The target here is a transporter protein from the bacterium Ignatzschineria, possibly a single domain of it, and the binder is a nanobody. Every structure and every outcome below is computed from predicted interfaces; none has been measured in a laboratory.

Target sequence: MQKVSARNQLVGKVSAIFEGSVNNEVIVTLDNGDELVTVITKQSCSTLDIAIGTKVMAIIKAPWVVLASPDCQWQFSARNQFEGTITSVMEGAVNSTIHFTTSKGLTLCAVVTNESVEGMGLEKGKDILGLVKASSIILATEKH
Starting nanobody: EVQLVESGGGLVQAGGSLRLSCVASGILDEDSALAWYRQPPGNERDWVATIVEDAPIYADSVKGRFTVSRDNAKNTLYLQMNSLEPEDTATYYCWDQYRSIWGQGTLVTVSS

Residues are numbered sequentially along each chain. How does the starting design sit? In the model, it lies across target strands that carry Thr85, Thr87, Thr101, Gly105 and Thr107, with target loops at the edges. Binder Ile57, in CDR2, rests on target Thr85, Thr87 and Thr101, while its neighbor Val52 meets target His99. From CDR1, Ala33 touches target Thr107. Two framework residues join in: Tyr37 contacts target Asn32 and hydrogen-bonds to the backbone of target Lys104 and Gly105, and Trp47 covers target Thr101, Lys104 and Gly105. In CDR3, Trp95 lies against target Asp31 and Asn32, Gln97 hydrogen-bonds to the backbone of target Thr107, and Ser100 reaches target Val11 and Asp31. This design is the first incumbent.

What happens when three mutations arrive together: Ala55 to Tyr and Pro56 to Asp in CDR2, and Gln97 to Thr in CDR3? The triple mutant is expected to be a weaker binder, so the incumbent stays. Tyr55 gains contact with target Thr87 and Lys124, and binder Asp54 forms a salt bridge with Lys124. Against that, Gln97 gives up its hydrogen bond to the backbone of target Thr107, and the shorter Thr97 makes only light contacts. That loss may outweigh the gains, but the round does not separate the three changes.

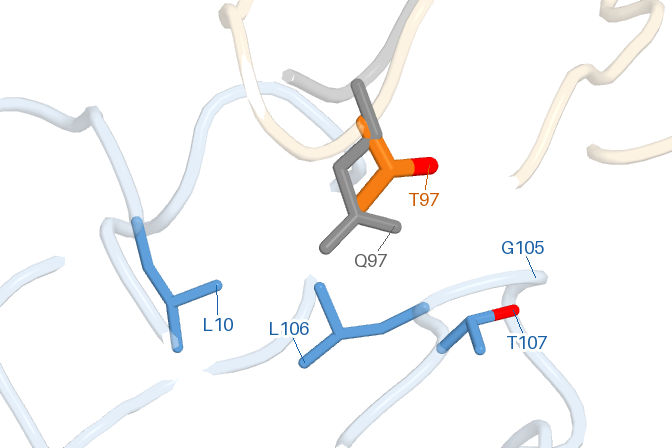
Gln97 to Thr, with the old side chain in gray, the new one in orange and target residues Leu10, Gly105, Leu106 and Thr107 in blue. Only one of the repeated predictions is pictured each time, with dashes for its possible hydrogen bonds; the description keeps to bonds found in a majority of the models.

Can Ile57, in the middle of the CDR2 contact, become Arg? Ile57 to Arg is predicted to be harmful, and it is not kept. Curiously, Arg57 still touches target Thr85, Thr87 and Thr101, and even adds a hydrogen bond to Thr85. The likely drawback is the positive charge, which is costly to bury where an uncharged side chain sat before.

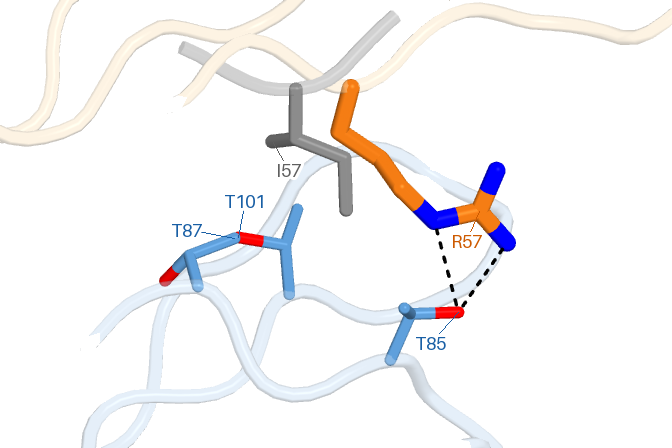
Ile57 to Arg beside target Thr85, Thr87 and Thr101.

Suppose the mutations are Asp31 to Met in CDR1, with Val52 to Gly and Ile57 to Thr in CDR2. Does the interface notice? Predicted binding is essentially unchanged, and the incumbent remains. Binder position 31 has no steady target contact before or after. Gly52 loses the contact with target His99, and Thr57 keeps only target Thr101. Those losses would suggest a penalty, so the contacts do not explain the result.

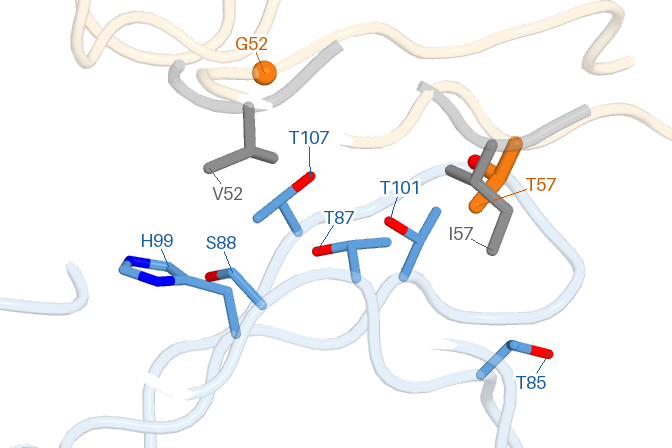
Val52 to Gly and Ile57 to Thr, with target Thr85, Thr87, Ser88, His99, Thr101 and Thr107.

Thr50 sits at the start of CDR2, lightly touching target Thr101, Gly105 and Thr107. What does Thr50 to Leu do? It is predicted to be strongly deleterious, and the incumbent keeps its Thr. Leu50 makes firmer contact with target Thr101 and Gly105, yet binder Ile57 loses its hold on Thr101. A plausible reading is that the bulkier, greasier side chain disturbs its neighbors more than its own contacts repay.

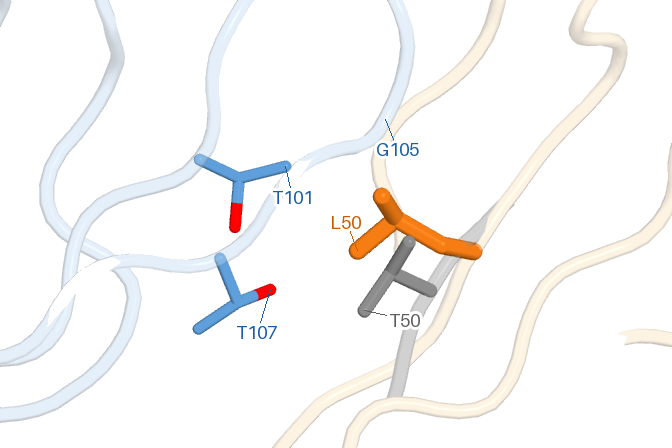
Thr50 to Leu near target Thr101, Gly105 and Thr107.

Next come three mutations at the rim: Asp31 to Tyr in CDR1, Glu53 to Asp in CDR2 and Tyr98 to Phe in CDR3. Do they matter? Together they are predicted to be neutral, so nothing is carried forward. Tyr31 gains a faint touch on target Met90, Asp53 gives up a similar one, and Phe98 drops a slight contact with target Gln2. All of these contacts are marginal, which probably explains the lack of effect.

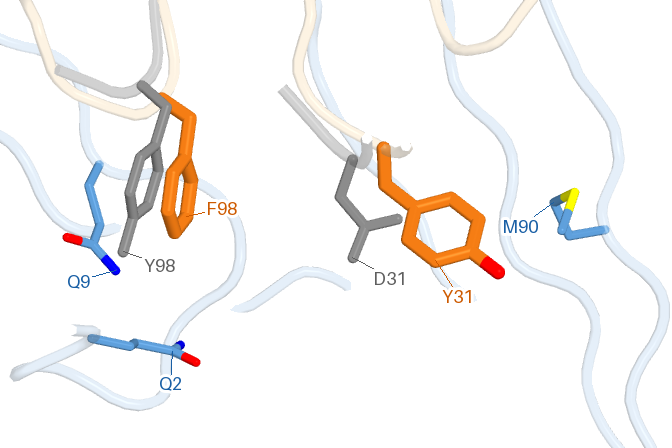
Asp31 to Tyr and Tyr98 to Phe, with target Gln2, Gln9 and Met90.

Back at position 57, what if Ile57 becomes Leu? The mutation is predicted to be harmless, with no gain to justify replacing the incumbent. Leu57 touches the same target residues as Ile57: Thr85, Thr87 and Thr101. The two side chains match in size and greasiness, so the similar outcome makes sense.

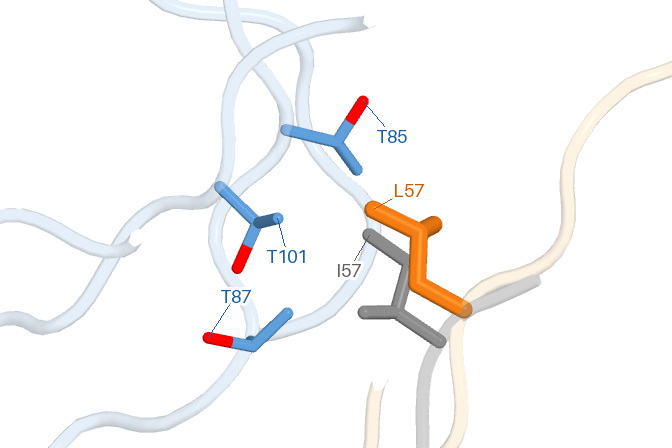
Ile57 to Leu against target Thr85, Thr87 and Thr101.

How does CDR2 take Thr50 to Pro, Pro56 to Lys and Ile57 to Lys all at once? Very badly: this combination is expected to be a far weaker binder, and it is dropped. The model no longer places these residues reliably against the target, so there are no new contacts to interpret. Putting a charge at position 57 may contribute, as the Arg result hints, but no single mutation can be blamed.

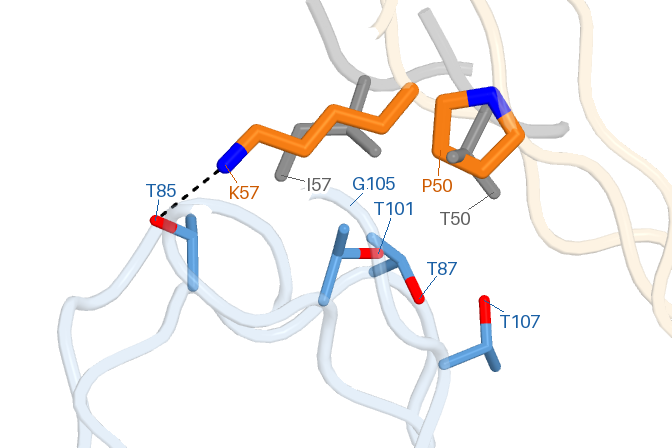
Thr50 to Pro and Ile57 to Lys, with target Thr85, Thr87, Thr101, Gly105 and Thr107.

Ser100, in CDR3, contacts target Val11 and hydrogen-bonds to target Asp31. What follows from Ser100 to Ile? Predicted binding is about the same, and the incumbent stands. Ile100 keeps the contact with Val11 but loses the hydrogen bond, while binder Asp54 gains a salt bridge with target Lys124. The hydrogen bond therefore seems dispensable, or its loss is balanced elsewhere.

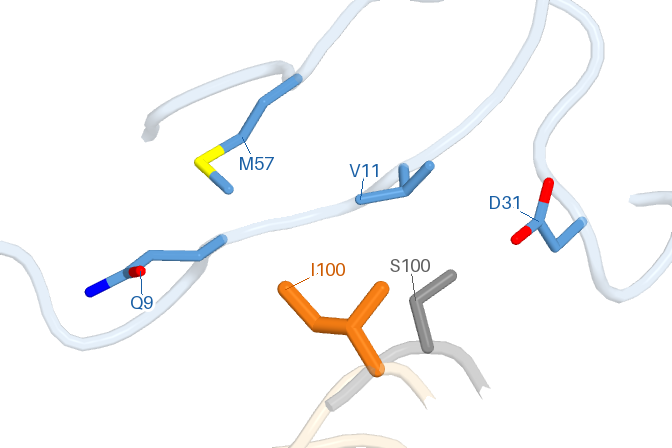
Ser100 to Ile, with target Gln9, Val11, Asp31 and Met57.

Pro56 only grazes target Lys124 at the edge of CDR2. Is Pro56 to Thr any different? It is predicted to be beneficial, and the Thr56 design becomes the incumbent. The binder's backbone at position 56 now hydrogen-bonds to target Lys124, and neighboring Ala55 settles against target Thr87. Proline is unusually rigid, so removing it may let this stretch fit more closely.

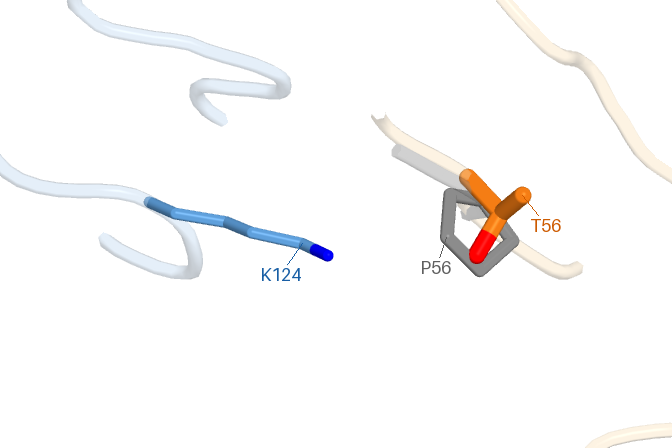
Pro56 to Thr beside target Lys124.

Trp95, in CDR3, covers target Asp31 and Asn32. Can Leu stand in for it? Trp95 to Leu is predicted to be severely harmful, and Trp95 stays in the incumbent. Leu95 has no steady contact with the target. The smaller side chain, lacking the broad aromatic surface, probably cannot cover the same ground.

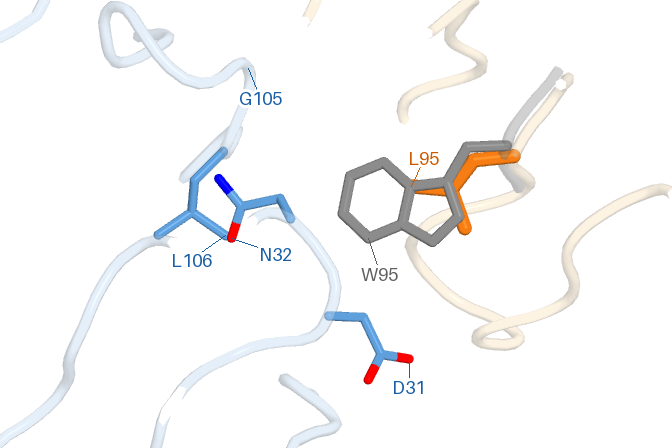
Trp95 to Leu, with target Asp31, Asn32, Gly105 and Leu106.

With Ala55 now resting on target Thr87, what does Ala55 to Asp bring? Predicted binding is improved, and Asp55 joins Thr56 in the new incumbent. Asp55 keeps Thr87, adds target Ser88 and forms a salt bridge with target Lys124. Attraction between opposite charges may help, as may the extra polar contact; this comparison alone cannot tell them apart.

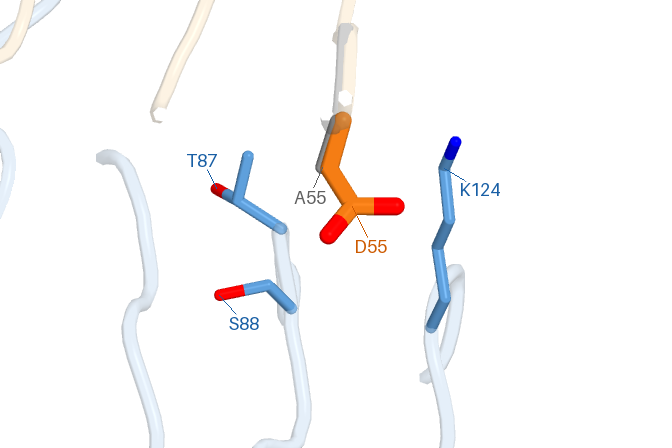
Ala55 to Asp near target Thr87, Ser88 and Lys124.

Is Leu at position 100 interchangeable with Ile? Ser100 to Leu is expected to be a much weaker binder, so Ser100 remains. Leu100 still touches target Val11 and loses the hydrogen bond to target Asp31. Ile100 shows that same pattern without a penalty, so the missing hydrogen bond is not a sufficient reason, and the contacts leave the difference unexplained.

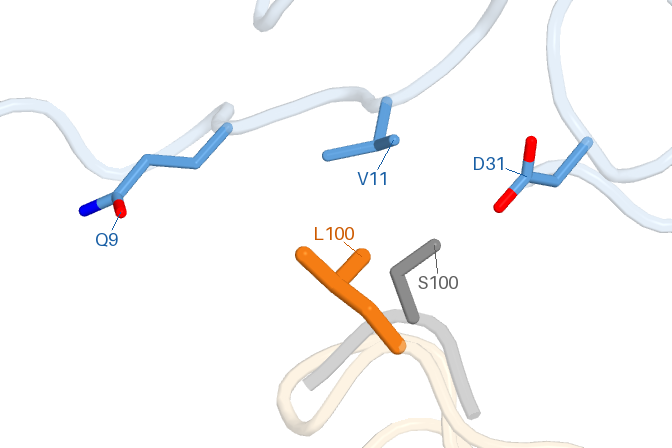
Ser100 to Leu, with target Gln9, Val11 and Asp31.

Now consider Val52 to Ile and Asp55 to Ser in CDR2, together with Tyr98 to Phe in CDR3. Where does the trio land? It is predicted to be neutral, and the incumbent is unaltered. Ile52 keeps target His99 and adds Thr87, while Ser55 keeps Thr87 but loses both Ser88 and the salt bridge with Lys124. Phe98 makes only a slight contact with target Gln9. The larger residue at 52 may offset the loss at 55, though the round cannot show it.

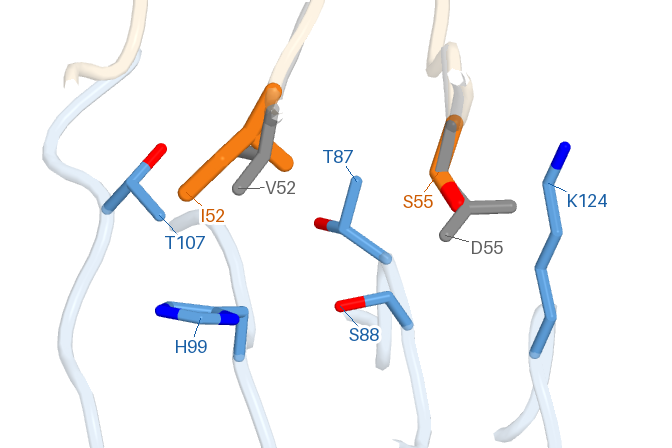
Val52 to Ile and Asp55 to Ser, with target Thr87, Ser88, His99, Thr107 and Lys124.

Does position 56 need Thr itself, or will Thr56 to Ser do? Ser is predicted to be just as good, not better, so Thr56 stays. Ser56 makes a backbone hydrogen bond to target Lys124, although binder Asp55 loses its contact with target Thr87. Both residues are small and polar, which fits their equal standing.

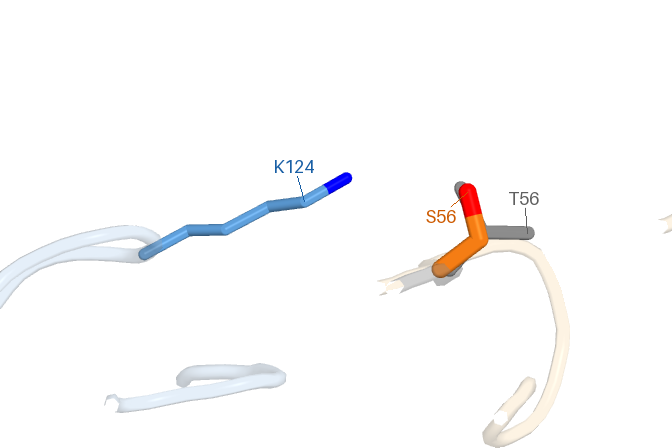
Thr56 to Ser beside target Lys124.

What if Asp55 to Ile, Ile57 to Leu and Ser100 to Asn are combined? The set is predicted to be strongly deleterious and is discarded. Some contacts look favorable: Glu53 and Asp54 of the binder both form salt bridges with target Lys124, and Asn100 retains the contacts of Ser100. But Tyr37 loses its contact with target Lys104 and its hydrogen bond to the backbone of Gly105, and Trp47 loses Thr101. That weakened framework contact may be the cost, though which mutation triggers it remains unresolved.

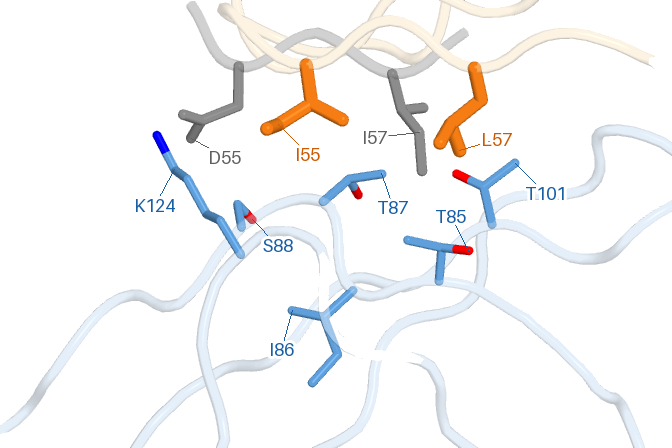
Asp55 to Ile and Ile57 to Leu, with target Thr85, Ile86, Thr87, Ser88, Thr101 and Lys124.

Is the negative charge at position 55 essential? Asp55 to Asn removes it, and predicted binding stays about level, so the incumbent keeps Asp. Asn55 still contacts target Thr87 and Ser88 but no longer has the salt bridge with Lys124. Similar size and polarity seem to be enough here.

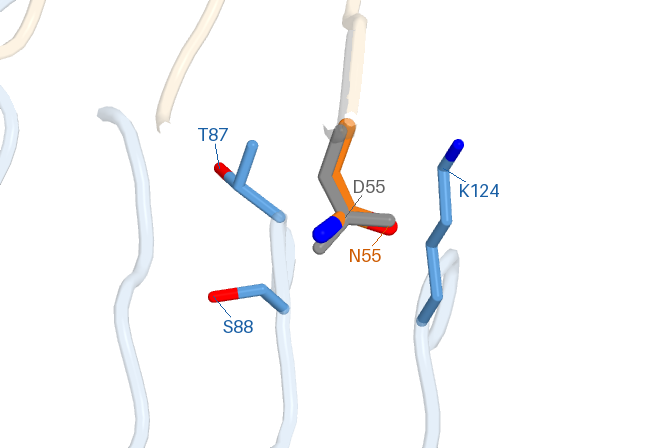
Asp55 to Asn near target Thr87, Ser88 and Lys124.

Finally, what do Ala33 to Ile in CDR1, Glu53 to Gln in CDR2 and Tyr98 to Thr in CDR3 do together? The trio is predicted to be helpful, and all three mutations enter the incumbent. Ile33 keeps the contact with target Thr107, Gln53 touches Met90 as lightly as Glu53 did, and Thr98 gives up faint contacts with target Met1, Gln2 and Gln9. The larger greasy side chain at 33 may fill more space against Thr107, but the credit belongs to the set.

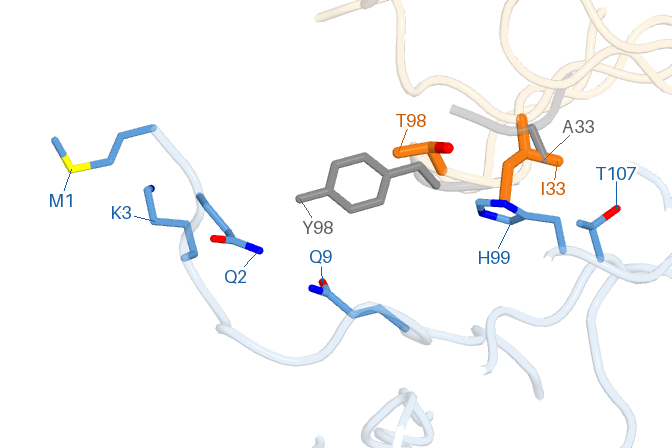
Ala33 to Ile and Tyr98 to Thr, with target Met1, Gln2, Lys3, Gln9, His99 and Thr107.

So which design is the overall best? It is this last incumbent, carrying Ile33, Gln53, Asp55, Thr56 and Thr98, and it is expected to be a far stronger binder than the starting nanobody.

Final nanobody: EVQLVESGGGLVQAGGSLRLSCVASGILDEDSILAWYRQPPGNERDWVATIVQDDTIYADSVKGRFTVSRDNAKNTLYLQMNSLEPEDTATYYCWDQTRSIWGQGTLVTVSS

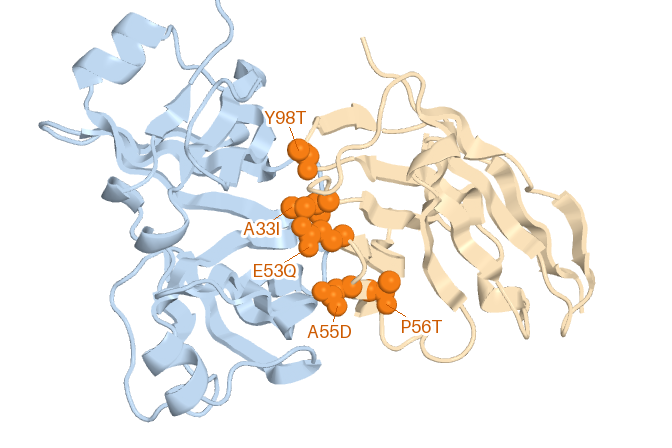
The whole final complex, with the target in pale blue, the binder in pale orange and the side chains that differ from the start as orange spheres.

What, then, does this target want from a binder? The predictions favor a broad aromatic at 95, against target Asn32, and a small Thr at 50, where Leu is costly. Position 57 suits an uncharged side chain: Ile and Leu serve equally, Thr is tolerated in company, and Arg is harmful. Near target Lys124, a small polar residue is favored at 55, whether charged or not, and Thr or Ser at 56. Gln97 looks worth keeping for its hydrogen bond to the backbone of target Thr107, though its replacement was only seen alongside other changes. Ile33 is promising with the same caveat. Tyr37 and Trp47 make many of the contacts but are never mutated, so their importance is inferred. Position 100 accepts Ser or Ile but not Leu, for reasons the contacts do not reveal. Binder positions 31, 52, 53 and 98 appear forgiving, though each was changed only in combination. The things to avoid are charge at 57, bulk at 50 and the loss of the aromatic at 95.